The starting design is a 113-residue nanobody set against a mostly helical surface of a TetR family transcriptional regulator C-terminal domain-containing protein from the Pseudomonas syringae group. Every structure and effect described here is predicted, and none comes from a measurement.

Target sequence: MPAVLEHRDKKIAGRLQGADQVASLQGFQSFLKQVMSFSIEDAAVSQALMIINTESLSVTHPAHRWFSERFAIVHGHLQAHLKLLVEAGEIRADIDARQISLEIAAMMDGMQIQWLRSPGDVQIEEGFARFLERLARDLAAR

Starting nanobody: DVQLQASGGGSVQAGGSLRLSCVASQNISRFLAVGWYRQVPGSQRERVALILYGGPFYAGSVEGRFTISRDNAKNSIYLQMNNLKPEDSAVYYCRALGGNDYWGQGTQVTVSS

In silico complex, binder last:
Amino acid sequence: MPAVLEHRDKKIAGRLQGADQVASLQGFQSFLKQVMSFSIEDAAVSQALMIINTESLSVTHPAHRWFSERFAIVHGHLQAHLKLLVEAGEIRADIDARQISLEIAAMMDGMQIQWLRSPGDVQIEEGFARFLERLARDLAAR
Amino acid sequence: DVQLQASGGGSVQAGGSLRLSCVASQNISRFLAVGWYRQVPGSQRERVALILYGGPFYAGSVEGRFTISRDNAKNSIYLQMNNLKPEDSAVYYCRALGGNDYWGQGTQVTVSS
């Protein structure tokens, strides 16, 4: 699982070349949109991962440790990216990076569950883009 | 908890080359970004080069002259600096950024005219 995530991250980085794009608020939004797009490419895989993710909340589940470590990595990476944006002056320095990273991860997971239940009714990529636009306006530096 | 040891600095004449190395005490593959920053006394640290999402990103002033790389097996990050200019003179710091933010102690690069 970590190797699959690293492979996806490398593919996405090839499309986000240039330090300015990576350190920009638009670059951050583009990165998250691509992660969402990649995550929903195969609905069966997305569904299987959501089921195991939920079942592994039990501390005795064999995947509990793997998912806990995966989310720690995801949250750490989101916080690191937000820190890079603060350093570039793209977002306010007074943001709560940990809380924002939790909100982003929660929205990605929650929207995938909504989409899996009603794939014809939920326009997940457009809806996620609108969420990111609202988040970006809230975080923007003056 | 993670210690970064930077080395490879020195004095060179303009047009010369140097290779910086940074050895981490632990696995660097867990970090979102690893890279190099530089600082001239009295100024803010500036980003020089990062490996982010597997690919390299460079400041405009060094693009085409500097190459960042890493060797995960050796927990090392490198900066090959070619065609050095006097304005590249600075203390160079390696960084590993993830959930935590770690910096090396710095290595001085001095480029004379």

Residues are numbered sequentially along each chain, not by an antibody scheme. In the binder's CDR1 loop, Arg30 and Leu32 make backbone hydrogen bonds to target His77. In CDR2, Leu52 rests on target Val22, Tyr53 lies against target Phe31 and hydrogen-bonds to target His81, and Phe57 covers the target's surface around Leu16 and Ala19. In CDR3, Leu97 sits on target Ala80 and Leu84, while Arg95 forms a salt bridge with target Glu87, which is also near the binder's negatively charged Asp101.

What happens when binder glycine 98 is changed to aspartate?

Predicted binding stays about the same, and the starting design is kept. Like the glycine, the aspartate in CDR3 only grazes target Gly76 and Ala80. Binder Gly99 gains a hydrogen bond between its backbone and that of target Gly76, with no evident benefit.

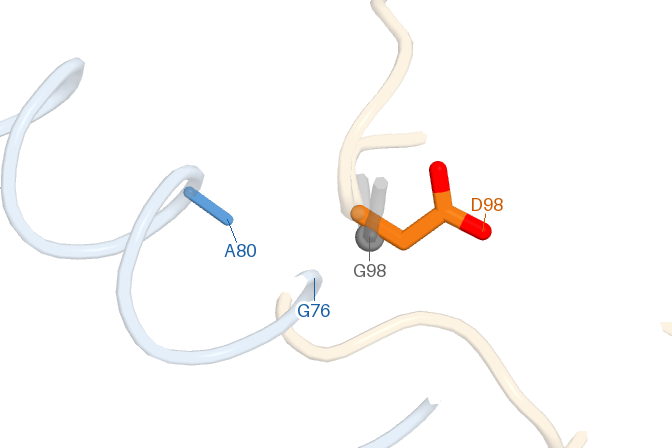
Glycine 98 to aspartate beside target Gly76 and Ala80, with the old residue gray, the new side chain orange and target residues blue. Dashes in these pictures mark polar contacts in a single prediction; some don't hold up in repeat predictions, and the text doesn't count them.

What about arginine 30 to serine together with leucine 52 to methionine?

The pair is expected to enhance affinity, and it gives the best design so far. Binder Ser30 keeps the backbone hydrogen bond to target His77. Met52 still touches target Val22 and also reaches His81 and Leu84, as a long, flexible nonpolar side chain can. The backbones of binder Tyr58 and target Ala19 form a hydrogen bond too. This round cannot assign the gain to either edit.

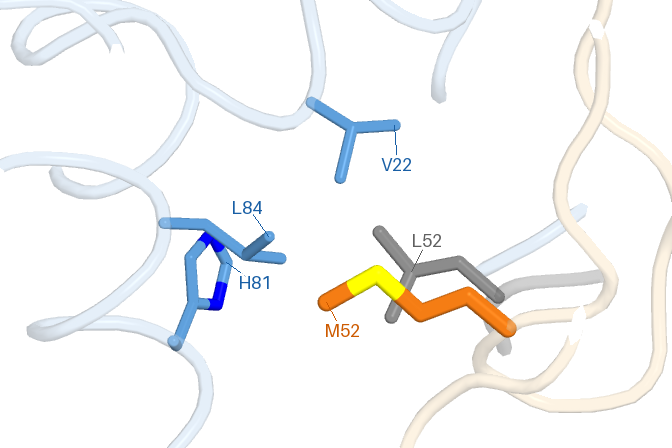
Leucine 52 to methionine, with target Val22, His81 and Leu84.

How does the design respond to leucine 97 to valine with glycine 98 to histidine?

Predicted binding is much weaker than for the best design so far, so both edits are dropped. Binder Leu97 lay on target Ala80 and Leu84, with Gly98 brushing target Gly76 and Ala80, but the variant cannot be placed reliably. Valine may be too short or histidine too bulky, though no new contacts are available to tell.

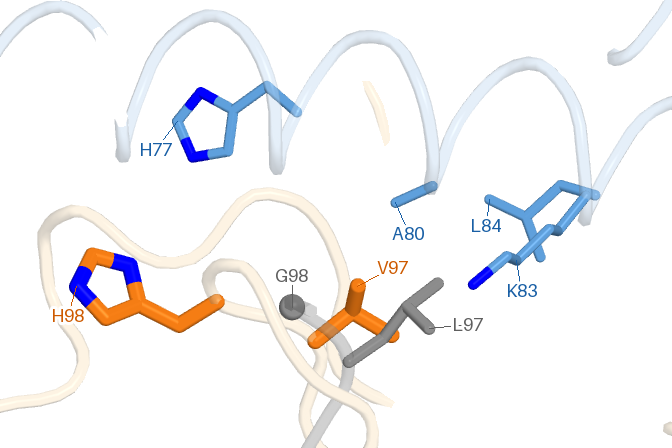
Leucine 97 to valine and glycine 98 to histidine, with target His77, Ala80, Lys83 and Leu84.

What comes of methionine 52 to histidine and tyrosine 53 to tryptophan?

Expected affinity hardly moves, and neither edit is kept. The binder shifts, with His52 leaving target His81 and Leu84, staying on Val22 and hydrogen-bonding to the Ala19 backbone. Trp53 still meets target Leu16, Phe31 and His81 but lacks tyrosine's hydrogen bond. Binder Phe57 loses target Ala13, Leu16 and Gly18, while binder Leu50 gains target Leu84. The gains and losses may roughly cancel.

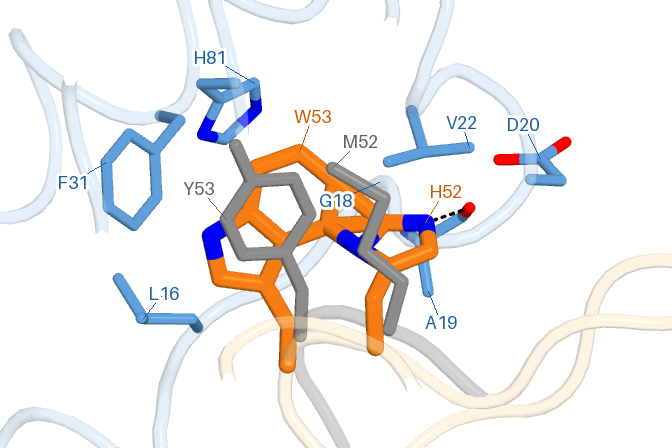
Methionine 52 to histidine and tyrosine 53 to tryptophan, with the old binder overlaid on the new pose near target Leu16, Ala19, Val22, Phe31 and His81.

And if methionine 52 to histidine is paired with serine 30 to tyrosine?

This combination is expected to reduce affinity sharply and is set aside. Binder Tyr30 keeps the backbone bond to target His77, but His52 retains only target Val22. The pose shifts, bringing binder Leu50 onto target Leu84, and binder Tyr53 loses target Ala13 and His81, hydrogen bond included. Having neither position 52 nor 53 against His81 may be the cost, though neither edit alone can be blamed.

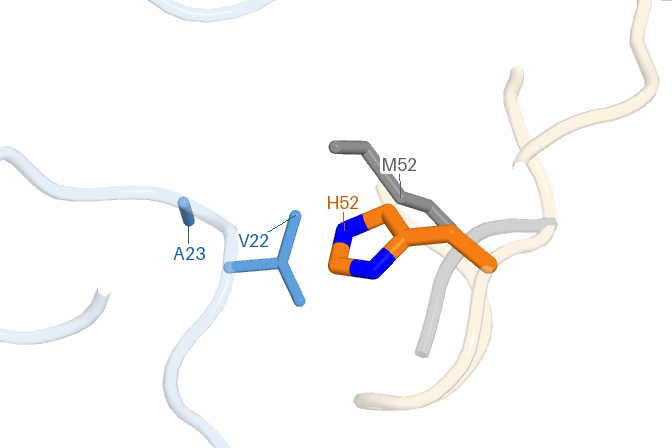
Methionine 52 to histidine, with the old binder overlaid on the new pose near target Val22 and Ala23.

What does aspartate 101 to serine do?

It makes predicted binding much weaker, so Asp101 stays. Although close to the like charge of target Glu87, this CDR3 aspartate lies against target Lys83 and forms a salt bridge with it. Neutral serine scarcely reaches the lysine, and binder Phe57 also loses target Ala13, Leu16 and Gly18. These losses seem to outweigh any relief from repulsion.

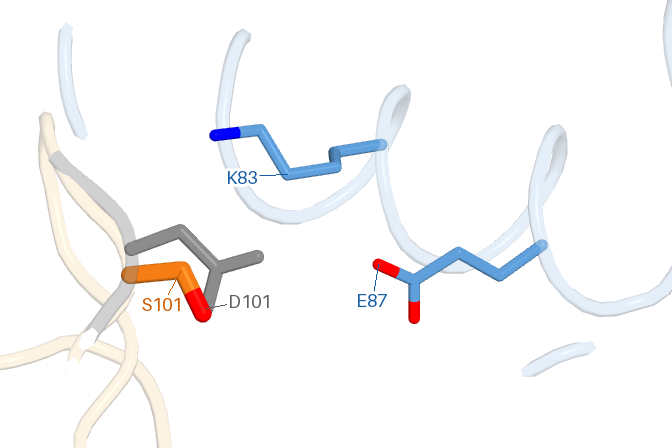
Aspartate 101 to serine, with target Lys83 and Glu87.

How does asparagine 100 to aspartate fare?

Predicted binding is essentially unchanged, and the edit is not kept. Neither residue makes lasting contact with the target from this CDR3 position, so the added charge apparently has no partner.

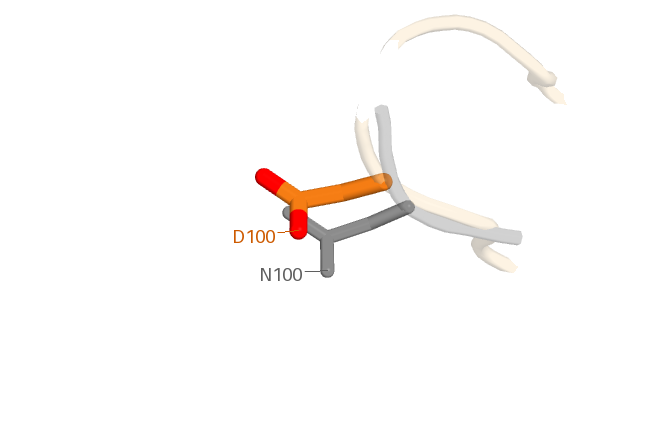
Asparagine 100 to aspartate, with no target residue near enough to draw.

What follows from arginine 95 to tyrosine?

Expected affinity falls steeply, and the arginine is retained. Binder Arg95 forms a salt bridge with target Glu87, despite sitting near the positive target Lys83. With tyrosine, no dependable pose emerges. A plausible reason is that a neutral ring cannot replace the charge pairing.

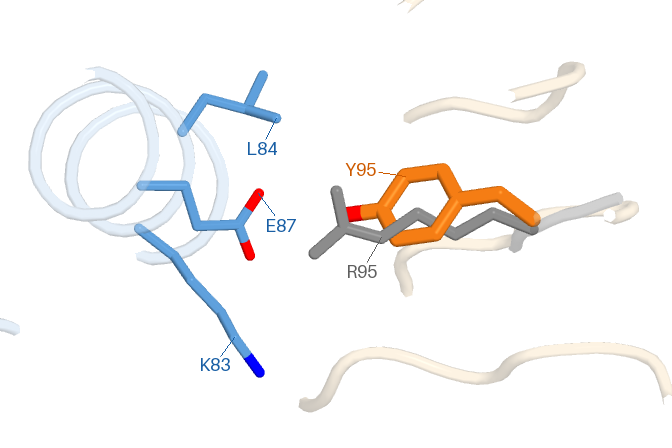
Arginine 95 to tyrosine, with the variant overlaid on the earlier pose near target Lys83, Leu84 and Glu87.

What is the effect of leucine 97 to asparagine?

Predicted binding is far weaker, and the edit is discarded. The leucine covered target Ala80 and Leu84, whereas the variant has no trustworthy placement. Asparagine is close to leucine in size but polar, which suggests that this patch needs a hydrophobic partner.

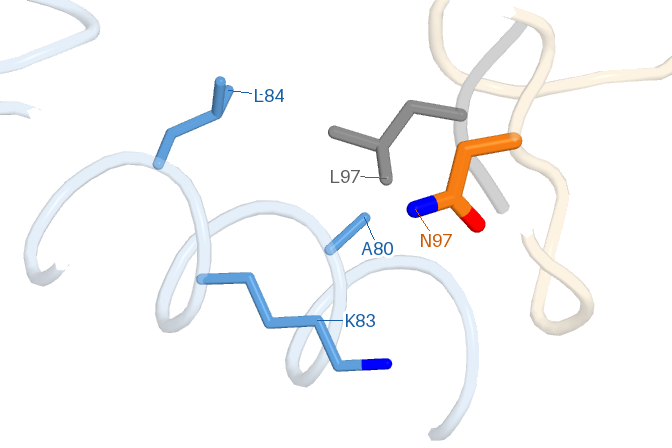
Leucine 97 to asparagine, with target Ala80, Lys83 and Leu84.

What if the edit is arginine 95 to leucine?

It is expected to reduce affinity greatly, so the best design so far stands. Leucine cannot form arginine's salt bridge to target Glu87, and the binder's position again becomes uncertain. Aromatic and aliphatic replacements fare alike, pointing to a need for arginine's charge or reach.

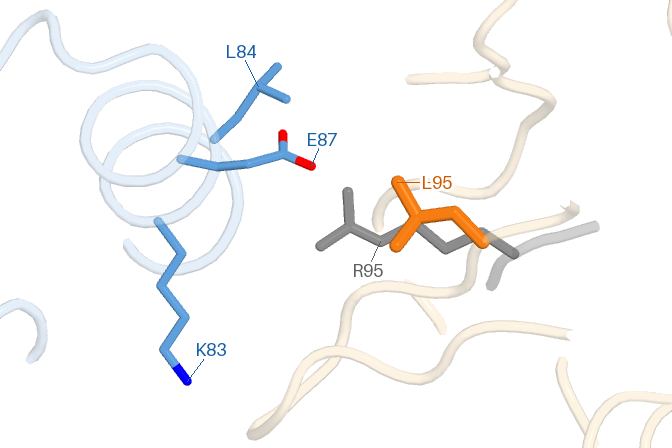
Arginine 95 to leucine, with target Lys83, Leu84 and Glu87.

Where does leucine 97 to phenylalanine lead?

Predicted binding is stronger, and the edit is carried forward. Phe97 sits on the same target Ala80 and Leu84, where its broad ring probably covers the nonpolar surface more fully. Binder Leu32 gains contact with target Ile73 and a backbone bond to His77, and binder Tyr37 hydrogen-bonds to target Glu87. Binder Met52 leaves target Val22. Target Lys83 is no longer near binder Arg95 and loses its salt bridge to binder Asp101, so that bridge appears dispensable in this setting.

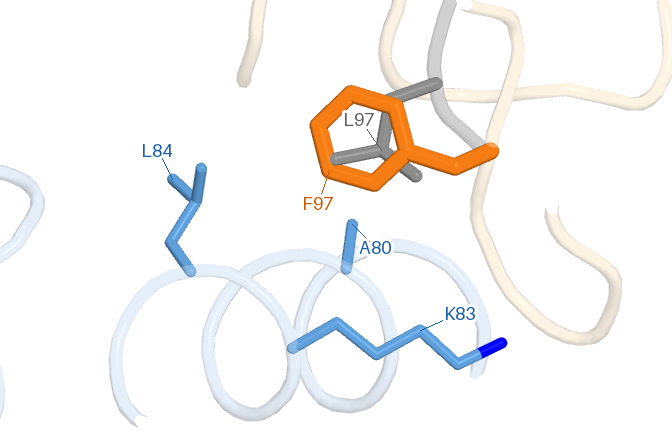
Leucine 97 to phenylalanine, with target Ala80, Lys83 and Leu84.

What does changing the binder's phenylalanine 31 to asparagine bring?

It is expected to enhance affinity, and it joins the best design so far. The phenylalanine had no stable contact, while Asn31 lies against target Ala72 and Ile73. Binder Ser30 gains contact with target Ile73 and a backbone bond to His77, which binder Met52 now touches as well. Binder Leu32 gives up its packing against target Ile73, Gly76 and His77. The smaller residue may let CDR1 settle more comfortably along the helix.

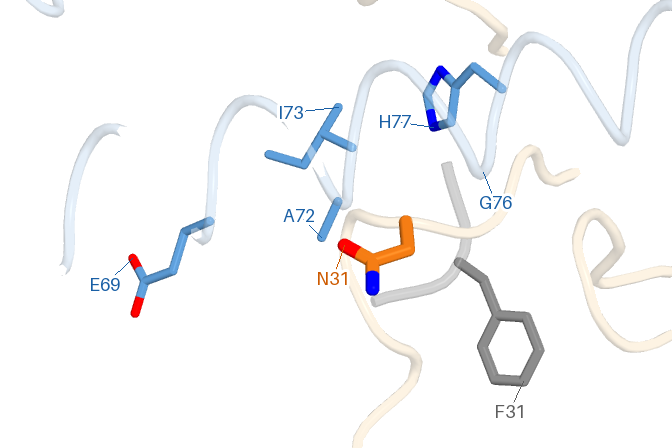
Phenylalanine 31 to asparagine, with the old binder overlaid on the new pose near target Glu69, Ala72, Ile73, Gly76 and His77.

How does methionine 52 to tyrosine turn out?

Predicted binding is weaker, and methionine stays. Tyr52 keeps target His77 and His81, adds Val22 and hydrogen-bonds to His81, but leaves Ala80 and Leu84. Meanwhile binder Tyr53 loses both its contact and its hydrogen bond with that histidine, and binder Phe57 loses target Ala13. The new tyrosine seems to take its neighbor's partner while giving up useful nonpolar contact.

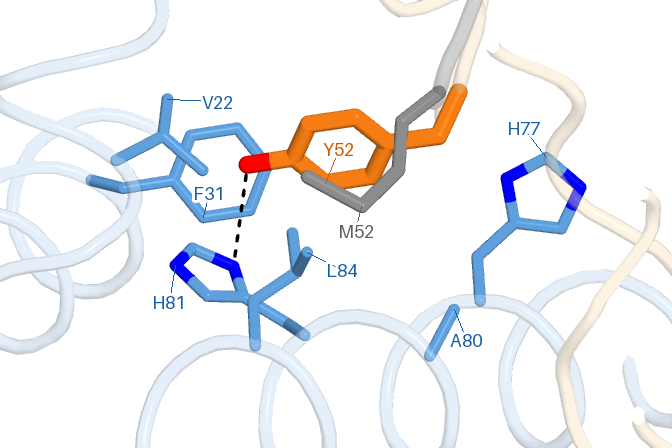
Methionine 52 to tyrosine, with target Val22, Phe31, His77, Ala80, His81 and Leu84.

What about leucine 32 to tyrosine with glycine 99 to serine?

Expected affinity is about level, and neither edit is adopted. Binder Leu32 made a backbone hydrogen bond to target His77, which Tyr32 only brushes. Ser99, like the glycine, skims target Gly76, Gln79 and Lys83. The contacts do not explain why losing the bond has no clear cost.

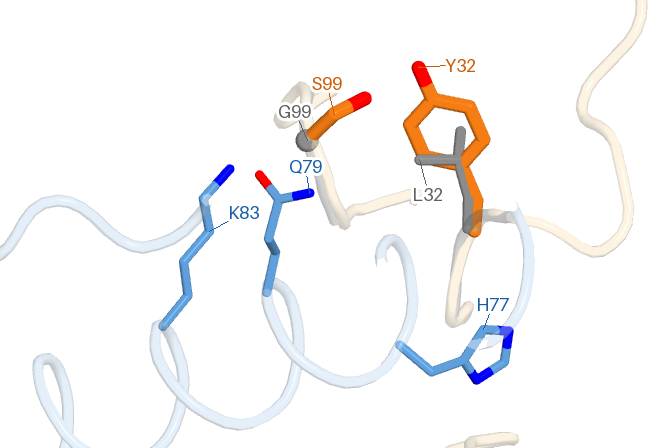
Leucine 32 to tyrosine and glycine 99 to serine, with target His77, Gln79 and Lys83.

What results from phenylalanine 57 to tyrosine?

There is little change in predicted binding, so Phe57 remains. The tyrosine keeps target Ala19 and Val22 but not Ala13 or Leu16, and its hydroxyl gains no hydrogen bond. The retained contacts may be the ones that matter most for this ring.

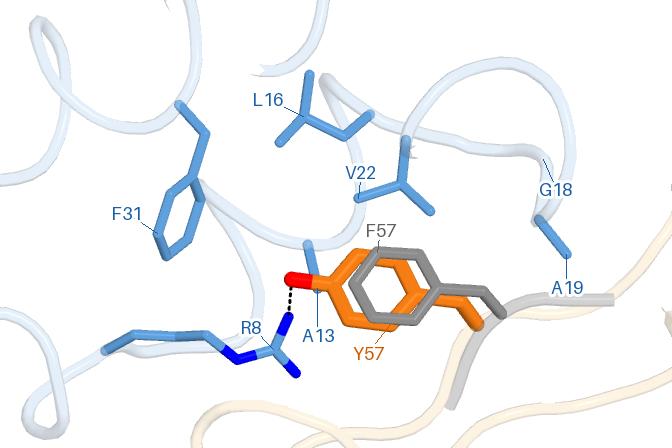
Phenylalanine 57 to tyrosine, with target residues including Ala13, Leu16, Ala19 and Val22.

What happens with methionine 52 to leucine?

Predicted binding is much the same, and methionine is kept. Leucine touches target His77 and His81 without reaching Ala80 or Leu84. Those missing contacts alone therefore seem unlikely to explain the result with Tyr52, leaving its disturbance of binder Tyr53 as the likelier cause. Ser30 may also have contributed to the earlier paired gain, although the surrounding design has since changed.

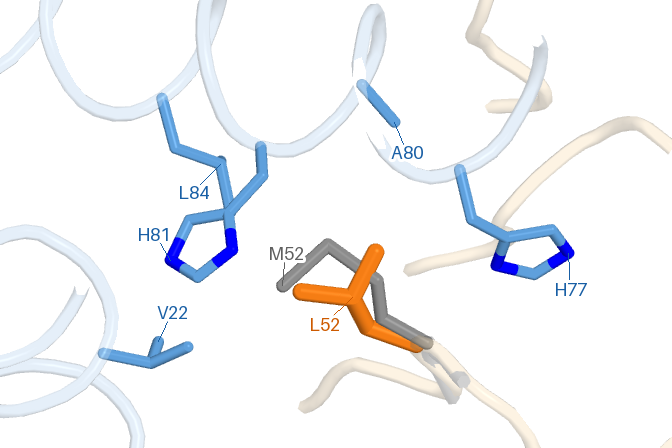
Methionine 52 to leucine, with target Val22, His77, Ala80, His81 and Leu84.

Which design is best overall?

It combines arginine 30 to serine, phenylalanine 31 to asparagine, leucine 52 to methionine and leucine 97 to phenylalanine. Its predicted binding is much stronger than that of the start, and its interface is modelled with confidence.

Final nanobody: DVQLQASGGGSVQAGGSLRLSCVASQNISSNLAVGWYRQVPGSQRERVALIMYGGPFYAGSVEGRFTISRDNAKNSIYLQMNNLKPEDSAVYYCRAFGGNDYWGQGTQVTVSS

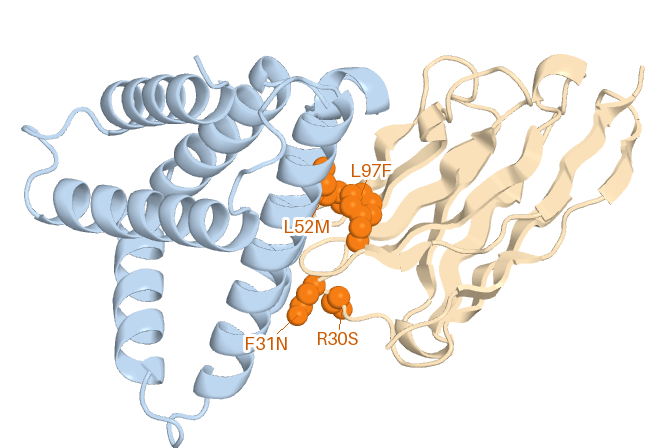
The final complex, with the target pale blue, the binder pale orange and side chains that differ from the start as orange spheres.

What does this target want from a binder?

In CDR3, the predictions favor arginine at 95 to pair with target Glu87 and a large hydrophobic side chain at 97 over target Ala80 and Leu84, with phenylalanine the best tried. They also prefer aspartate to serine at 101. In CDR2, they favor methionine or leucine at 52, an aromatic ring at 53 against target Phe31 and His81, and phenylalanine or tyrosine at 57 over target Ala19 and Val22. In CDR1, the favored design has small polar residues at 30 and 31 against target Ile73, with the loop's backbone hydrogen-bonded to target His77.

The predictions argue against uncharged replacements at binder position 95, a polar residue at 97, the pairing of Val97 with His98, and edits that pull binder Tyr53 away from target His81.